# Substitutions in a minibinder against a bS18 alanine acetyltransferase

The target is [ribosomal protein bS18]-alanine N-acetyltransferase from Lachnospiraceae.

Target sequence: MFFRYMEVRDVEEIWEMDQALFGSMAYSRQDFLRAVEGKYDRAIVLAEEEEILGYAILRVLGVEGELESIAVKKKHQGKGFGKQLLREILSIGDREAIQKIFLEVRESNSPARVIYEREGFRAFSKRKAYYRDPEEDAILMERTIQ

Starting binder sequence: QFPRKLAEINPEQMKKLRELAKKRIRERFPELVGEVDGIFEQAGNNPYKAFFILKSLARKALPRKEATDFITSIFLEV

Predicted structure:
Amino acid sequence: MFFRYMEVRDVEEIWEMDQALFGSMAYSRQDFLRAVEGKYDRAIVLAEEEEILGYAILRVLGVEGELESIAVKKKHQGKGFGKQLLREILSIGDREAIQKIFLEVRESNSPARVIYEREGFRAFSKRKAYYRDPEEDAILMERTIQ
Amino acid sequence: QFPRKLAEINPEQMKKLRELAKKRIRERFPELVGEVDGIFEQAGNNPYKAFFILKSLARKALPRKEATDFITSIFLEV
């Protein structure tokens, strides 16, 4: 398996994965096209042969960024691929001299929050009723490059 | 473009931005305006952080693209 930049040909498979994982909170097909073709996005996939195992999207806003989305196909979860994707997208940010990265995560998503914290993210705020299906607060986190 | 505009916002413009954000949010989503001062306290003099948090606030009332467009328009006015 290997990392590569997301391509337009990947968008349908990724959009279907996102719909299956997030339902009404999923990114739209147009959001993924924008991530591939936009000059401010760094979109990557973790691939094995012809299968996409997961993806991550970092939006670069000058010297700061936002981890817009990160996901692993349901059948491939629990194998450390999410952590590998996170480390890869953060290393891209480091190579581009990004000084700070922000993200949102469901309050109940303890596995993701632990991984983010181990990678240097710290919670700084909470947004009530940010997520739907089910309704849930978001934890806002930031990571500063040392 | 917008990333360059965002990088150019200095502390004095952050004060103007705070007042402008309150005005625009009060006009359209008055129920959300009470959170704006706290957002700017959390952001300090970091316009990127203010933008990120304000987008998350607008997402309570708008879909992803519209929330981004709404907040971007406020920042472009400064």
């Amino acid at each position: 398996m290997f990392f590569r930049y997301m391509e337009v040909r990947d968008v349908e498979e990724i959009w279907e994965m996102d719909q299956a994982l997030f339902g009404s909170m999923a990114y739209s097909r147009q959001d993924f096209l924008r991530a591939v073709e936009g000059k401010y996005d760094r979109a990557i996939v973790l691939a094995e042969e012809e299968e996409i195992l997961g993806y991550a999207i970092l939006r670069v806003l000058g010297v700061e960024g936002e981890l817009e989305s990160i996901a692993v196909k349901k059948k491939h979860q629990g194998k450390g691929f999410g952590k590998q994707l996170l480390r890869e997208i953060l290393s891209i940010g480091d190579r581009e001299a990004i000084q700070k990265i922000f993200l949102e995560v469901r309050e109940s998503n303890s596995p993701a929050r632990v991984i983010y914290e181990r990678e240097g993210f710290r919670a700084f705020s909470k947004r009530k009723a940010y997520y739907r299906d089910p309704e849930e607060d978001a934890i806002l986190m930031e990571r500063t490059i040392q | 473009q917008f990333p360059r505009k965002l990088a150019e916002i200095n502390p004095e413009q952050m004060k103007k931005l705070r007042e402008l954000a309150k005005k625009r949010i009060r006009e359209r989503f008055p129920e959300l305006v009470g959170e704006v001062d706290g957002i700017f306290e959390q952001a300090g003099n970091n316009p990127y952080k203010a933008f990120f948090i304000l987008k998350s606030l607008a997402r309570k009332a708008l879909p992803r693209k519209e929330a981004t467009d709404f907040i971007t328009s406020i920042f472009l006015e400064v």

All structures and binding effects below are model predictions, and experiments might show something different.

## Step 1: Methionine in place of Lys60

The starting binder is the first reference, meaning the best design so far. Its Lys60, on helix 4, only grazes target Lys128 and Arg132. With methionine there, the modelled interaction is essentially unchanged.

Met60 lies against target Arg127, Ala129 and Tyr130, and binder Leu57 also reaches Arg127. The extra contact brings no predicted advantage, so lysine stays.

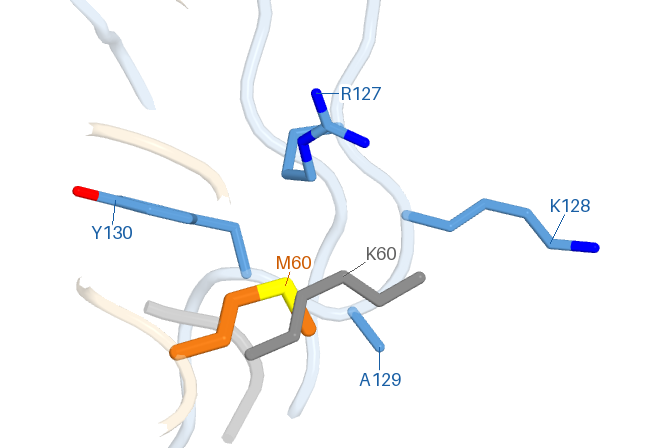
Methionine (orange) in place of binder Lys60 (gray), with target Arg127, Lys128, Ala129 and Tyr130 in blue. Only one of the repeated predictions is pictured each time, with dashes for its possible hydrogen bonds; the text follows the consensus of the predictions, so the two can differ.

## Step 2: Threonine in place of Arg59

Binder Arg59, also on helix 4, rests against target Tyr130 and hydrogen-bonds to it. Threonine here is computed to be unfavorable and is dropped.

The variant has no reliable bound structure from which to read contacts. A short, branched side chain probably cannot reach the tyrosine ring, and it also suits a helix less well.

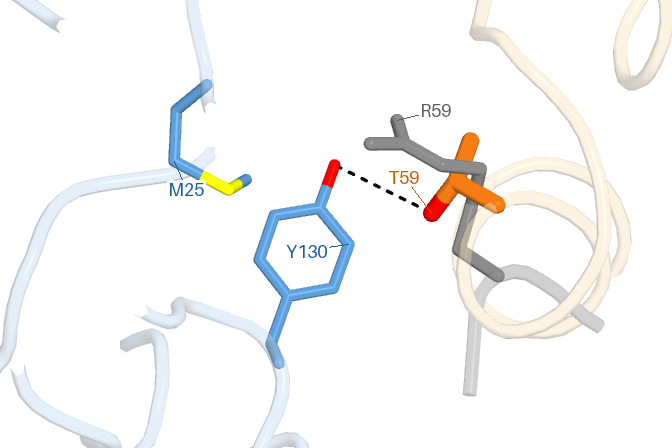
Threonine in place of binder Arg59, with target Met25 and Tyr130.

## Step 3: Arginine in place of Phe52

Phe52 projects from binder helix 4 onto the target's strands, touching Glu66, Phe102, Leu103, Glu104, Phe124 and Leu140. The modelled interaction gets much weaker with arginine, and the reference stands.

The binder can no longer be placed with confidence. Although the target's glutamates might seem to invite a positive charge, the rest of this patch is hydrophobic, and burying arginine there is likely to be costly.

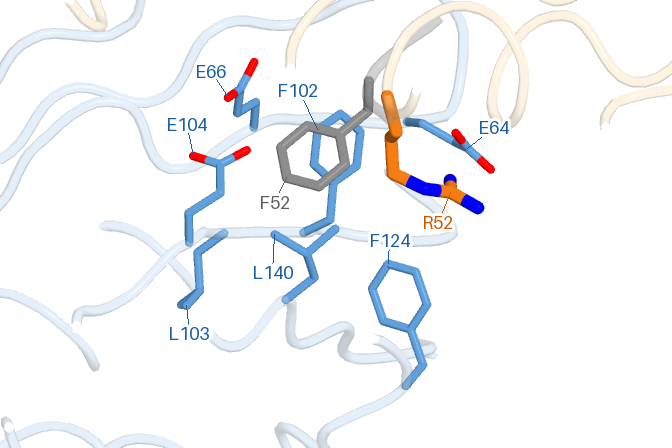
Arginine in place of binder Phe52, among target residues including Glu66, Phe102, Phe124 and Leu140.

## Step 4: Glutamine in place of Glu35

On binder helix 3, Glu35 forms a salt bridge with target Arg127. Substituting glutamine is computed to be about neutral, so glutamate remains.

Gln35 hydrogen-bonds to the same arginine. This suggests that a polar partner is enough here and that the charge itself adds little.

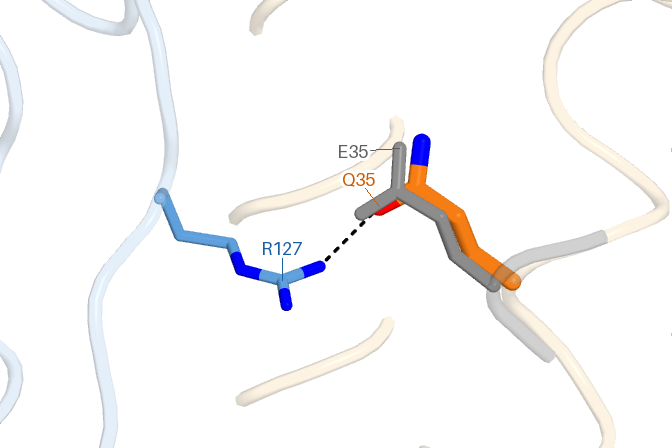
Glutamine in place of binder Glu35, beside target Arg127.

## Step 5: Arginine in place of Ile53

Ile53 of binder helix 4 sits against target Phe124 and Leu140. Arginine at this position is computed to be strongly unfavorable and is not kept.

No dependable binding arrangement emerges. As with its neighbor at 52, the likely trouble is a charged group pushed against nonpolar side chains, perhaps made worse by the nearby target Arg127.

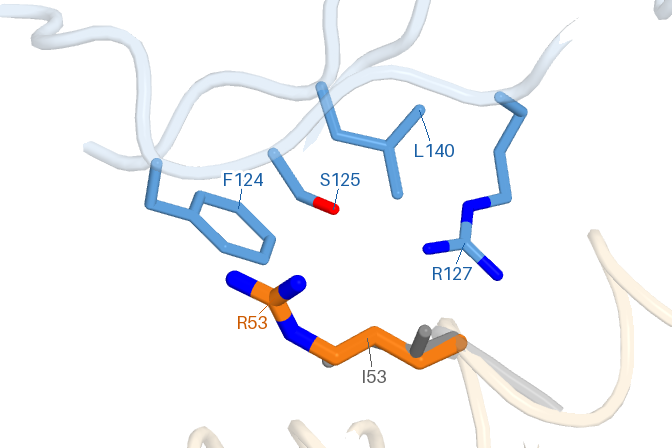
Arginine in place of binder Ile53, overlaid on the reference's pose, with target Phe124, Ser125, Arg127 and Leu140.

## Step 6: Threonine in place of Ile39, tryptophan in place of Phe52

Binder Ile39, on helix 3, has only marginal contact with target Arg127, while binder Phe52 occupies the patch around target Phe102, Phe124 and Leu140. Together these substitutions make the modelled interaction far weaker, and both are discarded.

The bound structure is too uncertain to interpret. Tryptophan may be too large for the site, or threonine may disturb the binder's own packing. This step cannot separate the two.

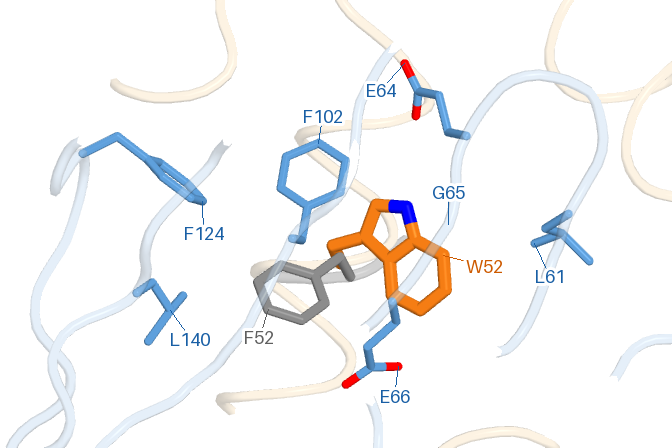
Tryptophan in place of binder Phe52, with target residues including Leu61, Glu66, Phe102 and Phe124.

## Step 7: Isoleucine in place of Gln42, methionine in place of Ile53

Gln42 on binder helix 3 hydrogen-bonds to target Ser125, and binder Ile53 contacts target Phe124 and Leu140. The pair is computed to be strongly favorable, and this variant becomes the reference.

Ile42 now leans on target Phe124. Met53 keeps the Phe124 and Leu140 contacts and adds a backbone hydrogen bond to target Arg127. Elsewhere, binder Tyr48 reaches target Val63, and binder Leu57 and Lys60 settle against Arg127. Fuller nonpolar coverage around Phe124 is a plausible explanation, though neither substitution can be credited alone.

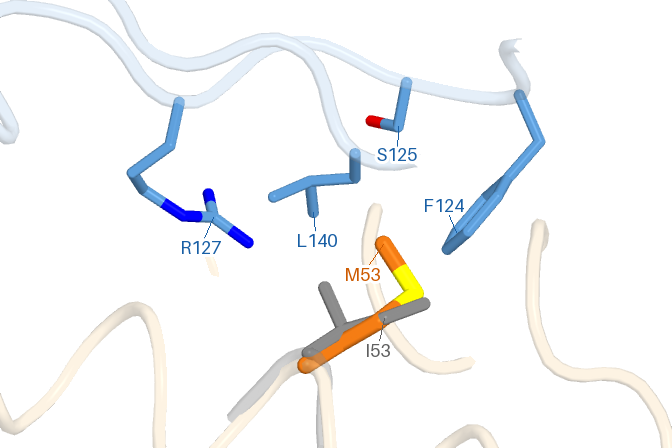
Methionine in place of binder Ile53, with target Phe124, Ser125, Arg127 and Leu140.

## Step 8: Glutamine in place of Lys60, aspartate in place of Thr68

Binder Lys60 now lies along target Arg127 and Tyr130 and hydrogen-bonds to the backbone of target Lys128. Thr68, on binder helix 5, just brushes target Arg59. The modelled interaction hardly shifts, and neither substitution is carried forward.

Gln60 preserves lysine's contacts and adds a hydrogen bond to Arg127, while Asp68 remains at the fringe of target Arg59. Binder Ser56 gains a hydrogen bond to target Glu104, but those from binder Met53 to target Arg127 and from binder Arg64 to target Met25 disappear. The gains and losses may simply cancel.

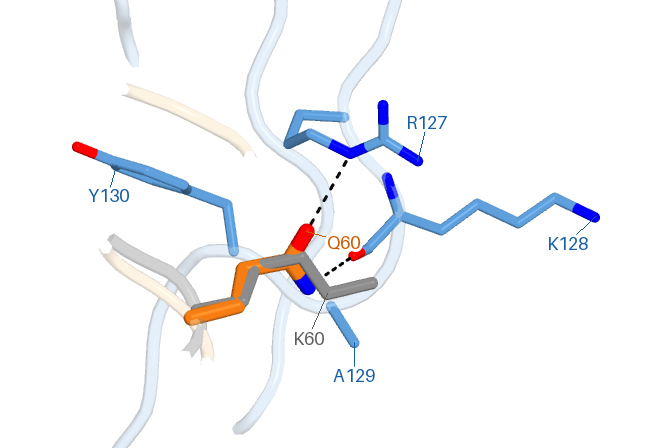
Glutamine in place of binder Lys60, with target Arg127, Lys128, Ala129 and Tyr130.

## Step 9: Leucine in place of Phe2

Phe2, on binder helix 1, makes glancing contact with target Tyr40. With leucine, the modelled interaction gets stronger, and Leu2 joins the reference.

The new side chain only skims target Tyr40 and Leu61, so the contacts do not explain the gain.

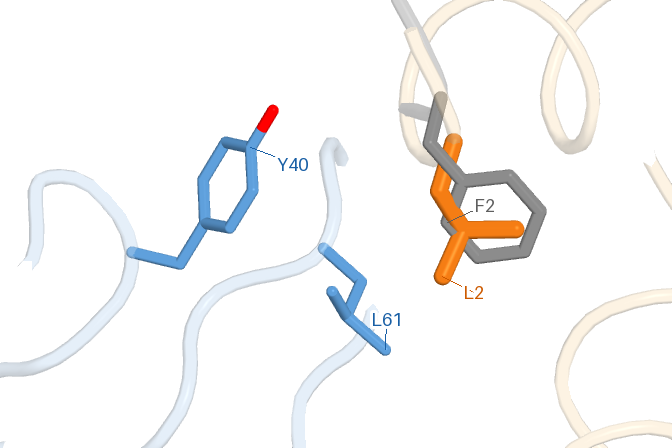
Leucine in place of binder Phe2, near target Tyr40 and Leu61.

## Step 10: Leucine in place of Ser56, methionine in place of Lys60

Ser56 on binder helix 4 scarcely reaches target Glu104, Arg127, Tyr130 and Leu140. Binder Lys60 contacts target Arg127 and hydrogen-bonds to the Lys128 backbone. This combination is computed to be favorable, and both substitutions enter the reference.

Leu56 fits against target Glu104, Tyr130 and Leu140, while Met60 stays on Arg127 without lysine's hydrogen bond. Binder Glu35 gains packing with Arg127, binder Phe52 loses its Glu104 contact, and binder Met53 loses its backbone bond to Arg127. Leucine probably fills space that serine leaves empty. The neutral result for Met60 in step 1 supports that reading, although it comes from a different background.

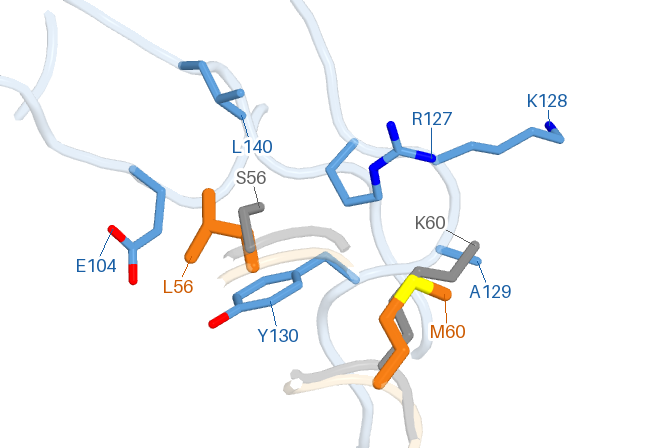
Leucine in place of binder Ser56 and methionine in place of Lys60, with target residues including Glu104, Arg127, Tyr130 and Leu140.

## Step 11: Methionine in place of Gln1

The binder's first residue, Gln1, hydrogen-bonds to target Tyr40. Methionine leaves the modelled interaction about where it is and is not adopted.

Met1 bonds to Tyr40 through the backbone, so the side chain may matter little. Binder Arg59 also gains salt bridges to target Glu68 and Glu104, with no evident net benefit.

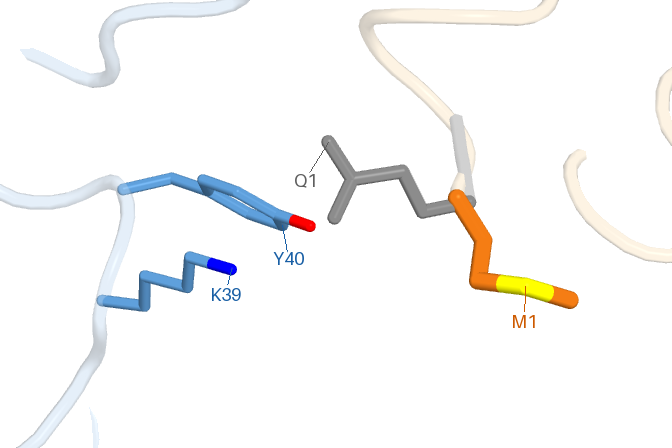
Methionine in place of binder Gln1, beside target Lys39 and Tyr40.

## Step 12: Histidine in place of Lys55

Lys55 on binder helix 4 forms salt bridges with target Glu66 and Glu68, but also sits near the positive charge of target Arg59. Histidine is computed to make little difference, and the reference keeps lysine.

His55 has only faint contact with Glu66. Losing the salt bridges may be offset by relief from the repulsion, since lysine faces both kinds of charge here.

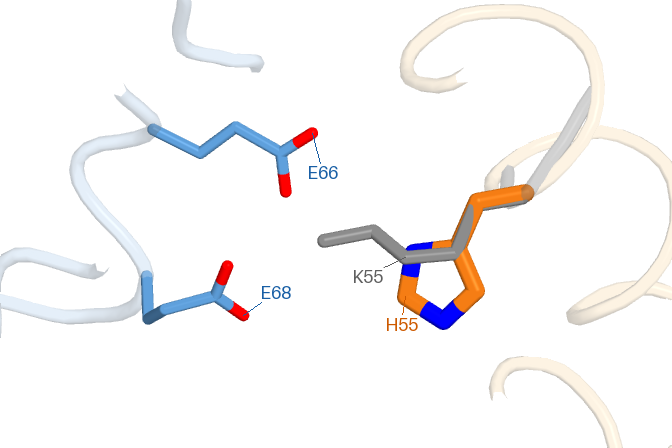
Histidine in place of binder Lys55, with target Glu66 and Glu68.

## Step 13: Leucine in place of Asn46, arginine in place of Lys55

Asn46, in the binder loop before helix 4, hydrogen-bonds to target Glu64. Binder Lys55 pairs with target Glu66 and Glu68, close to target Arg59. The modelled interaction weakens sharply, so the pair is rejected.

The variant's position on the target is uncertain. Leucine cannot replace asparagine's side-chain hydrogen bond and may alter the loop, while a bulkier arginine could crowd target Arg59. Either or both could be responsible.

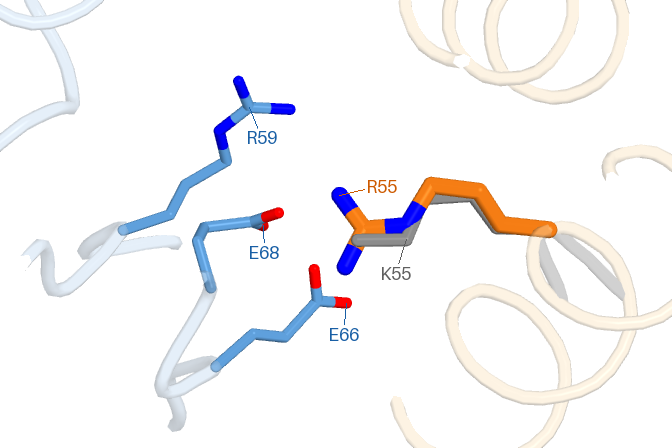
Arginine in place of binder Lys55, overlaid on the reference's pose, with target Arg59, Glu66 and Glu68.

## Step 14: Leucine in place of Arg59

Binder Arg59 still lies against target Tyr130 and hydrogen-bonds to it. Leucine is computed to be roughly equivalent, and arginine stays.

Leu59 keeps the packing without the hydrogen bond, and binder Met60 also reaches Tyr130. Binder Arg64 gains a salt bridge to target Glu68 and loses its bond to the target Met25 backbone. Taken with threonine in step 2, this suggests that position 59 needs a helix-friendly side chain long enough to cover the ring, whether charged or not.

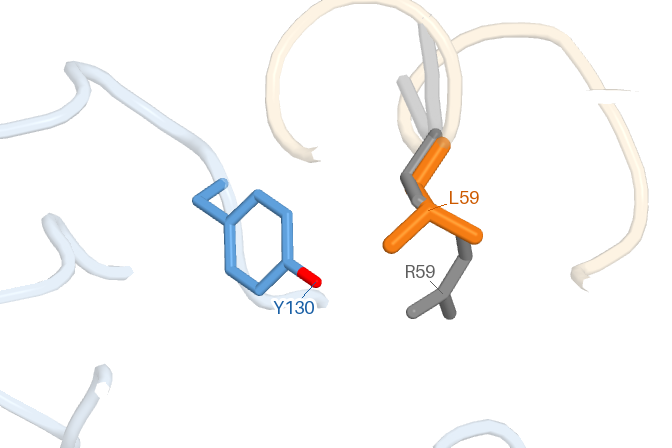
Leucine in place of binder Arg59, beside target Tyr130.

## Step 15: Glutamate in place of Thr68

Binder Thr68 is only just in reach of target Arg59. With glutamate, the modelled interaction holds steady, and the reference is unchanged.

The new glutamate forms a salt bridge with target Arg59, and the binder's own Arg59 gains one with target Glu104. Such pairs may do little more than repay the cost of taking charged groups away from water.

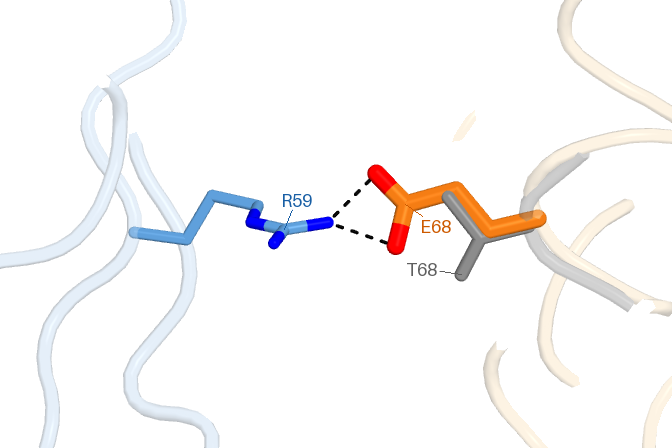
Glutamate in place of binder Thr68, with target Arg59.

## Step 16: Asparagine in place of Tyr48, valine in place of Arg64

Tyr48 on binder helix 4 covers target Leu61, Val63 and Glu64. Arg64 on binder helix 5 rests on target Tyr27, forms a salt bridge with Asp31, and hydrogen-bonds to the backbones of Met25 and Ala26. The double substitution is computed to be highly unfavorable and is set aside.

Asn48 touches and hydrogen-bonds to target Glu64 but leaves Leu61 and Val63. Val64 still meets target Tyr27 and Asp31, without the polar bonds. Binder Lys65 also ends up near the like charge of target Arg34, and binder Leu57 comes off target Arg127. Both substituted sites lose interactions, so both may contribute.

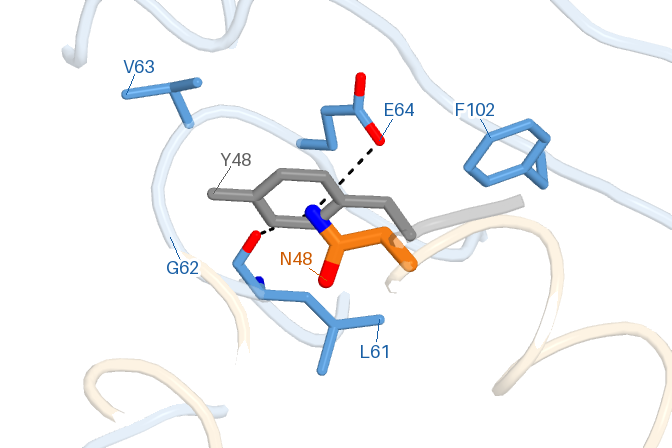
Asparagine in place of binder Tyr48, with target Leu61, Gly62, Val63, Glu64 and Phe102.

## Step 17: Valine in place of Phe52 and of Arg64

Binder Phe52 contacts target Glu66, Phe102, Leu103, Phe124 and Leu140, while binder Arg64 engages target Met25, Ala26, Tyr27 and Asp31. With valine at both, the modelled interaction gets far weaker, and neither is retained.

Val52 reaches only Glu66 and Phe102, Val64 again keeps just the packing on Tyr27 and Asp31, and binder Leu6 loses touch with target Leu61. An underfilled hydrophobic patch is a likely factor, but its share cannot be separated from the loss of arginine.

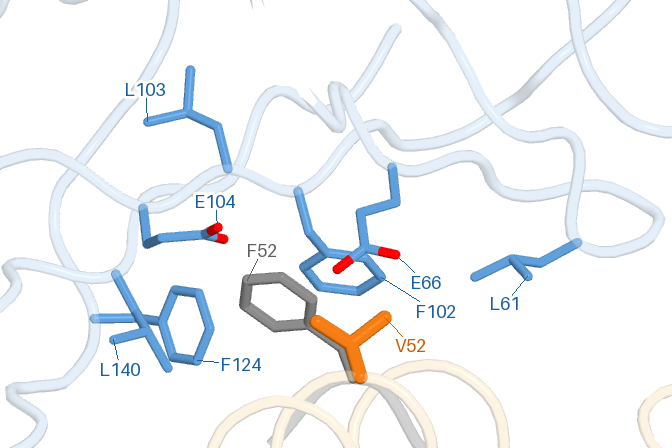
Valine in place of binder Phe52, with target residues including Glu66, Phe102, Phe124 and Leu140.

## Step 18: Tryptophan in place of Leu56, methionine in place of Arg64

Binder Leu56 nestles among target Glu104, Tyr130 and Leu140, and binder Arg64 bonds to target Asp31 and the loop backbone beside Tyr27. These substitutions are computed to be very unfavorable, leaving the reference as it is.

There is no trustworthy bound structure to inspect. Tryptophan may overfill the space that leucine occupies, and methionine cannot reproduce arginine's polar bonds, but neither effect is isolated.

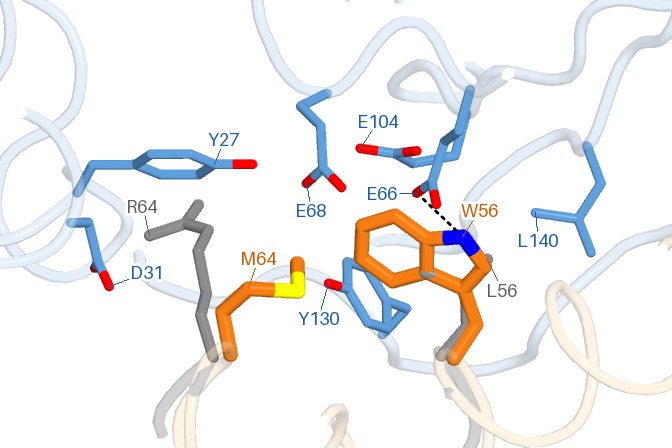
Tryptophan in place of binder Leu56 and methionine in place of Arg64, with target residues including Tyr27, Asp31, Glu104 and Tyr130.

## The final design and what the predictions favor

The best design overall is the reference from step 10, which differs from the start by Leu2, Ile42, Met53, Leu56 and Met60. Its modelled interaction is far stronger than the starting binder's, and its interface is predicted with confidence.

Final binder sequence: QLPRKLAEINPEQMKKLRELAKKRIRERFPELVGEVDGIFEIAGNNPYKAFFMLKLLARMALPRKEATDFITSIFLEV

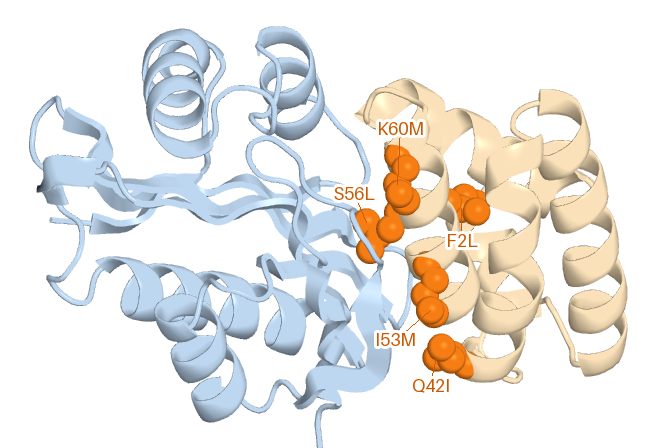
The whole final complex, with the target in pale blue, the binder in pale orange and the side chains that differ from the start as orange spheres.

The predictions favor well-fitted nonpolar side chains over target Phe102, Phe124 and Leu140. Binder helix 4 supplies most of them: phenylalanine at 52, methionine at 53 and leucine at 56, joined by isoleucine at 42 from helix 3. Binder position 59 can be arginine or leucine, both of which reach target Tyr130. Leucine is preferred to phenylalanine at binder position 2, for reasons that remain unclear.

Around that center, the favored designs keep binder Tyr48 against target Leu61 and Val63, binder Asn46 bonded to target Glu64, and binder Arg64 engaged with target Asp31 and the neighboring loop. The evidence for these comes only from paired substitutions. Binder positions 1, 35, 60 and 68 tolerate the alternatives tried, as does 55 with histidine, and added salt bridges bring no clear predicted gain.

The clearest things to avoid in the binder are arginine at 52 or 53 and threonine at 59. Valine or tryptophan at 52, tryptophan at 56 and arginine at 55 also look risky, although each appears only alongside another substitution.